# Side-chain swaps in a nanobody against NAD(P)H-quinone oxidoreductase subunit I

The target is NAD(P)H-quinone oxidoreductase subunit I, chloroplastic, from Chloroflexota.

Target sequence: MAYLITEACTGCTACARICPTTAISGERKGLHVIDADICIECGACGRICPFNAVLNEEHRPAPMLKRTMWLKPAIHSGRCVSCGACIQACPVDVLEFDESAGHPAHLVPYLKDEKNCIGCSFCQLTCPVDAISMGVLEAV

Starting nanobody, numbered sequentially along the chain: QVQLQESGGGLVQAGGSLRLSCAASGSTRRIYMVTWYRQAPGKQREWVATMKIGRPPKYASSVEGRFTLSRDNAKNTVYLQMNSLKPEDTAVYYCNLLSRRRNYWGQGTQVTVSS

Modelled complex:
């Protein structure tokens, strides 16, 4: 099942703006609806909803999280095999090969745009060698 | 449980064509992404082509213009049409499917391009 928006929705539009496949439609102040045929179950709409109006693919609550608590990928260079699977899996295109490392035969991806990562973990899920961990970035 | 089977590989002369198929058994609704990779002997697995839901296919620069990725949803099958094949295209080709937060790989199909 796709993610589902409940009657708790206030029509703030945040979920529609963050959806990476534009699966969510609705008017401002109106109930928003998820297109089940193009929803990819990334969870971003639940994490951003300040009214906790979103149910996940099992129709259980998908609660809001502060943006700073959204998971970000970290790639373990020693395990990475430079296949690029994580770059291809990213629905918001925030990963790229790090060409500055001076090893053209062993390019390791990095998170080039931390603010636009939606915390979906698809990069971790697709990695054939378990080189990616998902975690919260610590404040410096 | 989804299982993937690649087929359509074989031996072909340089300049020839092959059509690879990736058939999924079981439920494959909400396939987010289909990707083809290849791995030549002694080399790392490399990305070939990707098709994401709602987006046009993308290709590695080494195959762009020669390879075409397509999908037949009624048959739960993804195709990689490979034209103008070169000896450097010789590899085992793998289909990868990301669906419902699960990652599936096929067993691979051998493509050999002779000069």
């Amino acid at each position: 099942m796709a993610y589902l928006i409940t009657e708790a929705c206030t029509g703030c539009t945040a979920c529609a703006r963050i959806c990476p496949t534009t699966a969510i439609s609705g008017e401002r102040k109106g109930l928003h609806v998820i297109d089940a045929d193009i929803c990819i179950e990334c969870g971003a709409c639940g994490r951003i909803c300040p009214f906790n109006a979103v149910l996940n693919e099992e129709h259980r609550p998908a609660p809001m999280l502060k943006r700073t608590m959204w998971l970000k990928p970290a790639i373990h260079s020693g395990r990475c095999v430079s296949c690029g699977a994580c770059i291809q899996a990213c629905p918001v295109d925030v990963l790229e090969f790090d060409e500055s490392a001076g090893h053209p035969a062993h390019l390791v991806p990095y998170l080039k745009d931390e603010k636009n990562c939606i915390g979906c973990s698809f990069c971790q899920l697709t990695c054939p060698v378990d080189a990616i961990s998902m975690g919260v970035l610590e404040a410096v | 449980q989804v299982q993937l089977q690649e087929s359509g590989g074989g031996l072909v002369q340089a300049g020839g064509s092959l059509r690879l198929s990736c058939a999924a058994s079981g439920s494959t609704r909400r396939i987010y992404m289909v990707t083809w990779y290849r791995q030549a002997p002694g080399k790392q697995r490399e990305w070939v082509a990707t098709m994401k839901i709602g987006r046009p296919p993308k290709y590695a620069s080494s195959v762009e213009g020669r390879f075409t990725l397509s999908r037949d949803n009624a048959k739960n099958t993804v195709y990689l049409q490979m034209n103008s094949l070169k000896p450097e295209d010789t590899a085992v080709y793998y289909c990868n499917l990301l669906s419902r937060r699960r990652n599936y790989w096929g067993q691979g199909t051998q493509v050999t391009v002779s000069s």

All structures and binding effects described here are computed predictions, and none has been measured.

## Arg30 to Met, Tyr32 to Leu

Both swaps are in the nanobody's CDR1. Arg30 hydrogen-bonds to the backbone of target Ala36, while Tyr32 sits among target Ile40, Ala89, Pro91 and Phe122 and bonds to the Ala89 backbone.

Predicted affinity falls sharply. No reliable pose emerges, so the loss cannot be assigned to either swap.

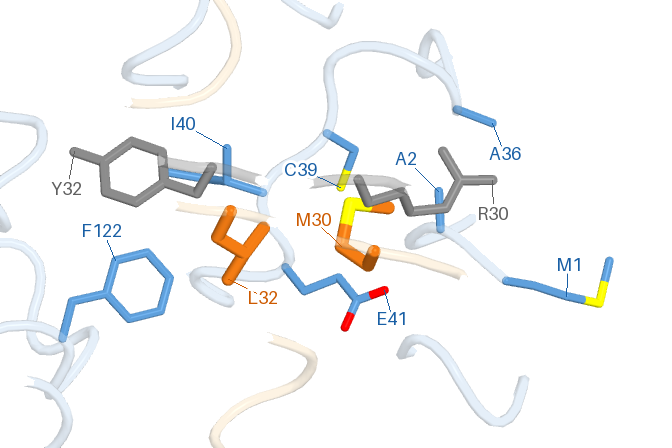
Tyr32 to Leu and Arg30 to Met, with old side chains gray, new ones orange, and target residues including Ala36, Ile40 and Phe122 blue. Dashes in these pictures mark polar contacts in a single prediction; the discussion ignores those that don't recur across predictions.

## Arg29 to Gly, Arg101 to Gln

Arg29 in CDR1 forms a salt bridge with target Asp37. Arg101 in CDR3 rests on target Phe122 and hydrogen-bonds to the target backbone at Glu41 and Cys120.

Predicted affinity holds about level, and the starting sequence remains the working design. Gly29 makes no lasting contact, while Gln101 keeps Phe122 and bonds to the backbone of target Cys42. Neither arginine seems essential in this pose.

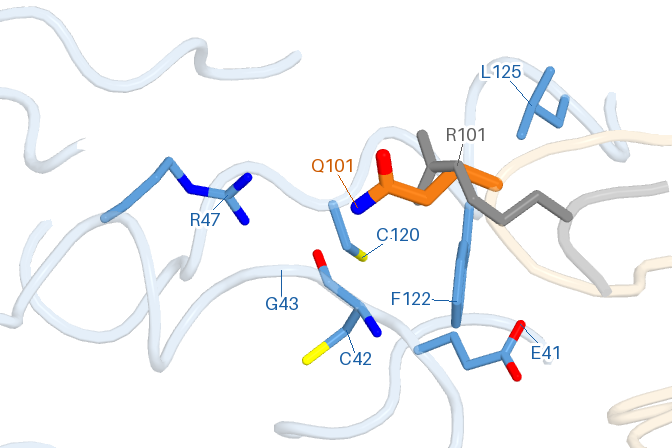
Arg101 to Gln, with target Glu41, Cys42, Cys120 and Phe122.

## Tyr32 to Thr, Thr50 to Gln, Arg100 to Phe

This variant replaces the Tyr32 ring lying between target Ile40 and Ala89. It also changes Thr50 in CDR2, which touches target Gln88, and Arg100 in CDR3, which grazes target Met1 and Glu41.

The result is a large fall in predicted affinity, with no credible complex. Threonine may be too small to stand in for the ring, though the other swaps could contribute.

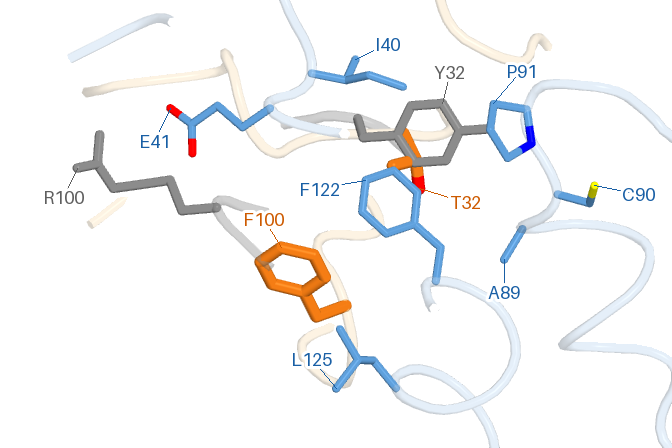
Tyr32 to Thr and Arg100 to Phe, with target Ile40, Glu41, Ala89 and Phe122.

## Tyr32 to Trp, Arg100 to Gln, Asn103 to Glu

Here a bigger ring replaces Tyr32 on its hydrophobic patch. In CDR3, the lightly engaged Arg100 changes along with Asn103, which leans on target Leu125.

Predicted affinity falls steeply, and the nanobody cannot be placed with confidence. Extra bulk or a more negative CDR3 might be responsible, but there are no contacts to judge by.

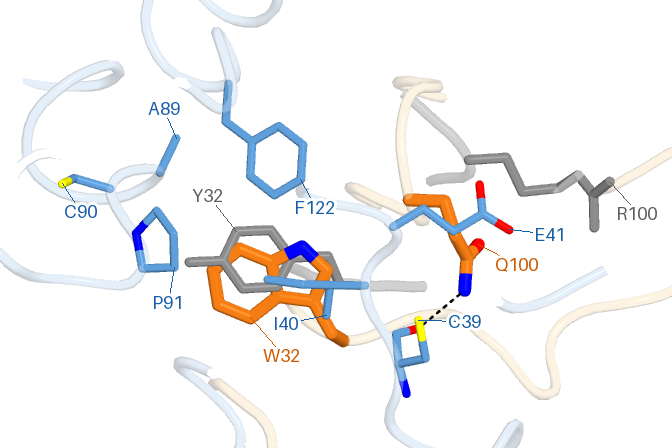
Tyr32 to Trp and Arg100 to Gln, with target Ile40, Ala89, Pro91 and Phe122.

## Arg101 to Ile

A branched hydrophobic side chain replaces Arg101, which touches target Phe122 and bonds to the target backbone at Glu41 and Cys120.

Predicted affinity rises greatly, and this becomes the working design. Ile101 itself only brushes target Leu125, but the pose shifts. Nanobody Arg29 leaves target Asp37 for salt bridges with Glu41 and Glu57, while nanobody Thr50 and Lys52 lose their packing against target Gln88. The benefit probably comes from this repositioning. Removing the arginine may not be enough, since the Gln101 variant gains nothing, although that one also lacks Arg29.

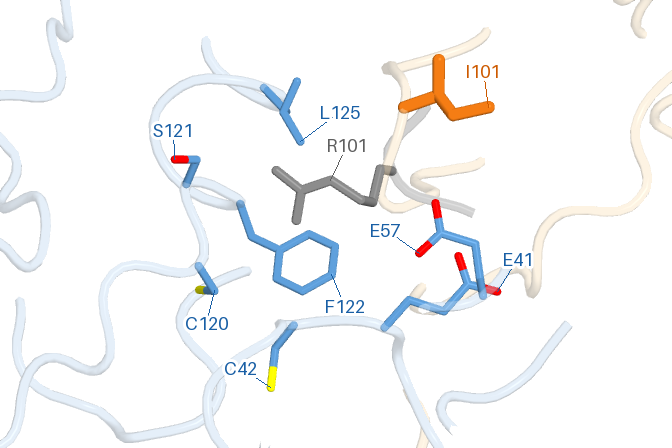
Arg101 to Ile, with target Glu41, Glu57, Phe122 and Leu125.

## Ser99 to Leu, Arg102 to Gly

These CDR3 residues lie at the fringe of the interface. Ser99 skims target Phe122 and Leu125, and Arg102 just reaches Leu125.

Predicted affinity rises, so both swaps carry forward. Leu99 is as loosely engaged as the serine, Gly102 has no stable partner, and nanobody Arg30 loses its bond to target Ala36. The contacts do not explain the gain.

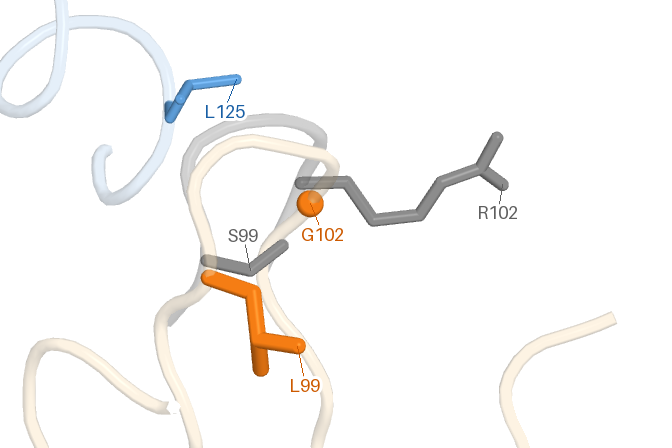
Ser99 to Leu and Arg102 to Gly, with target Leu125.

## Tyr32 to Arg, Leu98 to Phe, Asn103 to Thr

In the working design, Tyr32 contacts target Ile40, Ala89 and Phe122. In CDR3, Leu98 lies against the target's helical Phe122, Leu125 and Thr126, and Asn103 bonds to the Thr126 backbone.

Predicted affinity falls a long way, leaving no dependable pose. Putting a charge on a hydrophobic patch is a plausible cause, but this variant does not isolate it.

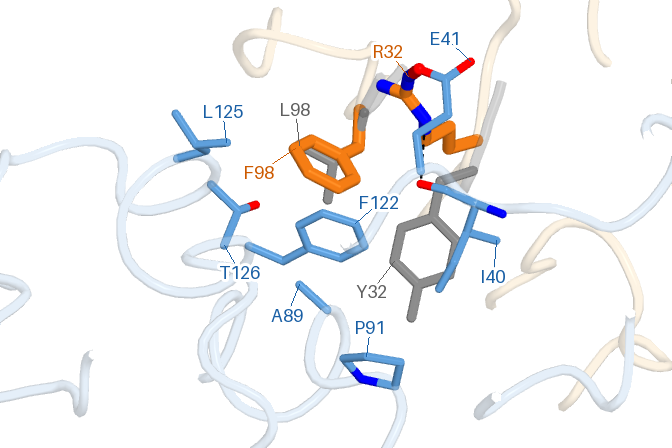
Tyr32 to Arg and Leu98 to Phe, with target Ile40, Ala89, Phe122 and Thr126.

## Arg100 to Pro

Arg100 now lies against target Glu41 and Phe122 and hydrogen-bonds to the backbone of target Cys120.

Predicted affinity is essentially unchanged, and the swap is not kept. Pro100 preserves the packing without the hydrogen bond, and nanobody Arg30 regains its bond to target Ala36. A positive charge at position 100 appears dispensable.

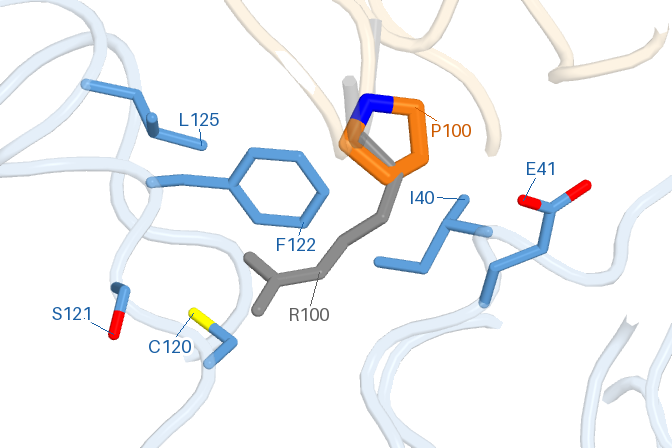
Arg100 to Pro, with target Glu41, Cys120 and Phe122.

## Arg30 to Val, Leu99 to Met, Arg100 to Gln

At this stage Arg30 pairs with target Asp37, Leu99 grazes target Phe122 and Leu125, and Arg100 contacts target Glu41, Cys120 and Phe122.

With these swaps predicted affinity rises, and all three join the working design. Val30 nestles against target Ile40 and Glu41, and its backbone hydrogen-bonds to Glu41. Met99 stays peripheral, while Gln100 retains the Cys120 bond and the Phe122 contact. The new fit at position 30 is a tempting explanation, but the gain belongs to the set.

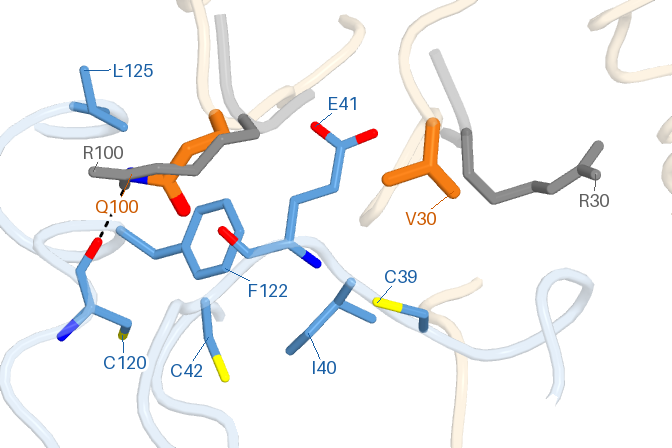
Arg100 to Gln and Arg30 to Val, with target Ile40, Glu41, Cys120 and Phe122.

## Arg29 to Trp

A neutral aromatic ring replaces the arginine that bridges target Glu41 and Glu57.

Predicted affinity falls. Trp29 touches Glu57 but cannot form salt bridges, and nanobody Val30 slips off target Ile40. A new backbone bond between nanobody Thr28 and target Met1 apparently fails to compensate. Arg29 seems to matter more between these glutamates than in the starting pose, where a variant with glycine is tolerated.

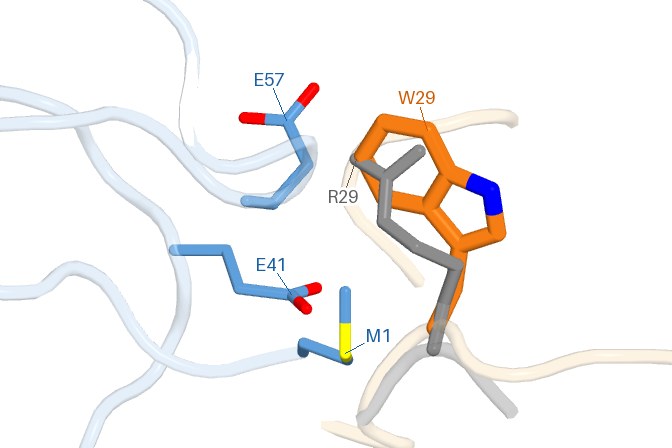
Arg29 to Trp, with target Met1, Glu41 and Glu57.

## Val30 to Trp, Thr50 to Ser

Val30 sits against target Ile40 and Glu41, and Thr50 is back in contact with target Gln88.

This pair brings a fall in predicted affinity. Trp30 gives up the valine's contacts for a bond to the backbone of target Ala36, Ser50 has no steady partner, and nanobody Ile53 loses target Thr21. The lost packing probably outweighs new hydrogen bonds from nanobody Asn103 to the target backbone at Leu125 and Thr126.

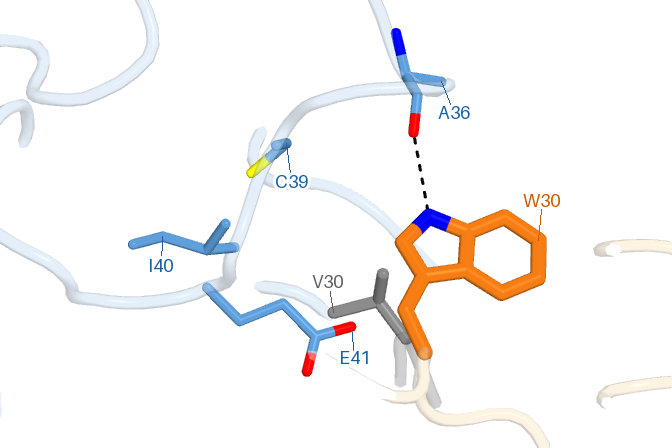
Val30 to Trp, with target Ala36, Cys39, Ile40 and Glu41.

## Tyr32 to Trp, Leu98 to Tyr, Gly102 to Tyr

All three swaps add bulk. Tyr32 and Leu98 both touch target Phe122 and nearby residues, while Gly102 scarcely reaches target Leu125.

Predicted affinity falls heavily. In a shifted pose, Trp32 covers the hydrophobic patch but lacks the bond to target Ala89. Tyr98 leaves the Phe122 helix for Ala89, Tyr102 finds no lasting contact, and nanobody Arg29 loses target Glu57. The larger rings may push the nanobody out of register, despite a new salt bridge from its Lys52 to target Asp93.

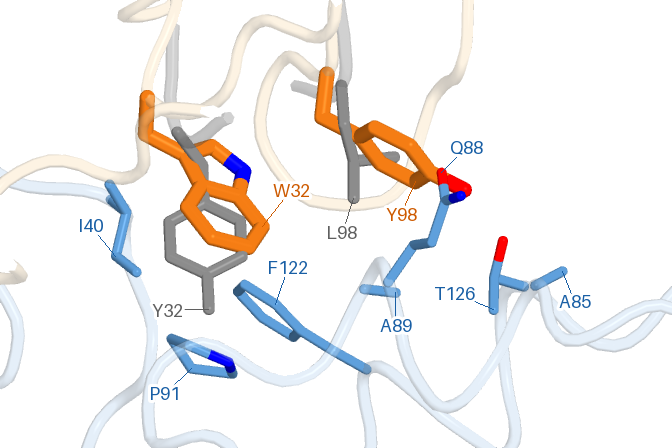
Tyr32 to Trp and Leu98 to Tyr, with the old binder laid onto the new pose beside target Ile40, Ala89, Phe122 and Thr126.

## Tyr32 to Val

This time Tyr32 changes alone. Its ring spans target Ile40, Ala89 and Phe122, with a hydrogen bond to the Ala89 backbone.

Predicted affinity falls. Val32 still reaches Ile40 and Phe122 but loses Ala89 entirely, while nanobody Arg71 picks up the backbone of target Asp37. Hydrophobicity alone seems insufficient here, and tyrosine's combination of reach and hydrogen bonding is likely what suits the site.

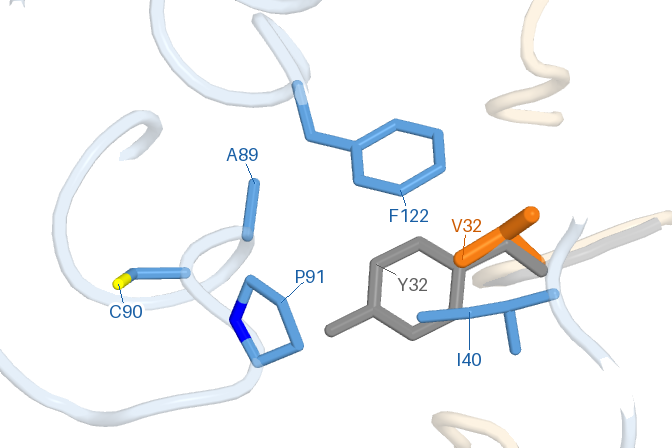
Tyr32 to Val, with target Ile40, Ala89 and Phe122.

## Arg29 to Glu, Tyr32 to Ile, Gly102 to Ser

These swaps reverse the charge facing target Glu41 and Glu57, remove the ring beside target Ala89, and add a small side chain near target Leu125.

The fall in predicted affinity is large, and no trustworthy pose remains. Repulsion between carboxylates may compound the loss of the tyrosine, consistent with the single swaps at positions 29 and 32.

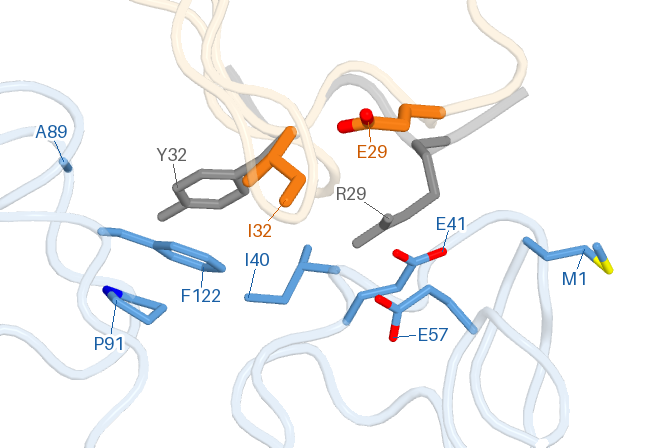
Tyr32 to Ile and Arg29 to Glu, with target Ile40, Glu41, Glu57 and Ala89.

## Gln100 to Pro

Gln100 bonds to the backbone of target Cys120 and rests on target Phe122.

Predicted affinity hardly moves, so glutamine stays. Pro100 contacts target Glu41 and Phe122, and nanobody Thr50 gains a hydrogen bond to target Gln88. As with the earlier proline, the Cys120 bond seems either minor or easily offset.

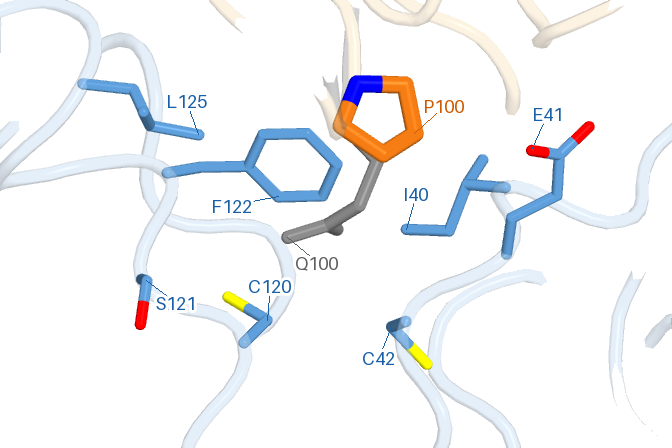
Gln100 to Pro, with target Glu41, Cys120 and Phe122.

## Arg29 to Trp, Lys52 to Tyr

Two basic residues become aromatic. Arg29 pairs with target Glu41 and Glu57, and Lys52 in CDR2 bonds to the target backbone at Gln88 and Cys90.

Predicted affinity falls drastically, without a convincing pose. Trp29 alone costs less, which suggests that the Lys52 swap adds damage, perhaps because a rigid ring cannot reproduce lysine's bonds to the backbone.

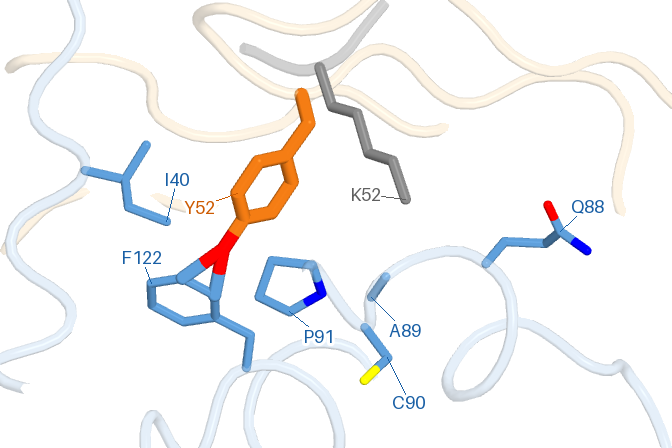
Lys52 to Tyr, with target Gln88, Ala89, Cys90 and Pro91.

## The resulting design and what the target wants

The best design overall combines Arg30 to Val, Ser99 to Met, Arg100 to Gln, Arg101 to Ile and Arg102 to Gly. Its predicted affinity is far above that of the starting nanobody, and its interface is modelled with confidence.

Final sequence: QVQLQESGGGLVQAGGSLRLSCAASGSTRVIYMVTWYRQAPGKQREWVATMKIGRPPKYASSVEGRFTLSRDNAKNTVYLQMNSLKPEDTAVYYCNLLMQIGNYWGQGTQVTVSS

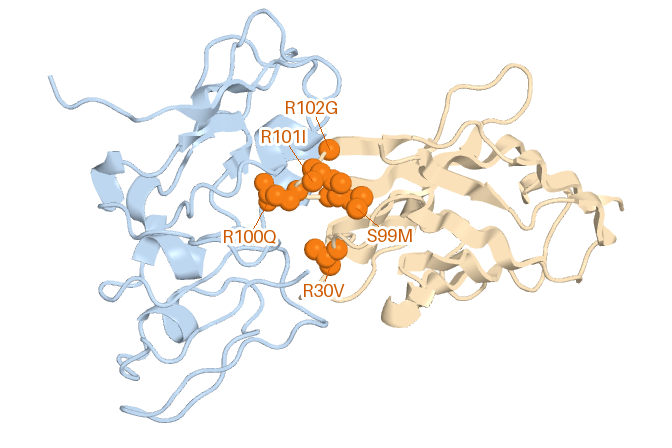
The whole final complex, with the target pale blue, the binder pale orange, and side chains that differ from the start as orange spheres.

The predictions favor a hydrophobic center with polar contacts around it. Nanobody Tyr32 covers target Ile40, Ala89 and Phe122, and nanobody Leu98 lies along the Phe122 helix. The nanobody's Arg29 supplies a positive charge between target Glu41 and Glu57, its compact Val30 fits beside Ile40, and its Lys52 bonds to the target backbone. Nanobody Met33, Ile53 and Arg55 add contacts around target Gln88, Ile38 and Asp93 respectively, though no swap tests them.

In CDR3, the predictions strongly prefer isoleucine to arginine at 101, apparently through the pose it allows, while position 100 accepts arginine, glutamine or proline. They argue against losing the charge at 29 in this pose and, on the weaker evidence of combined swaps, against large rings at 30, 52 or 98. Most consistently they favor keeping Tyr32, since predicted affinity falls in every variant that replaces it.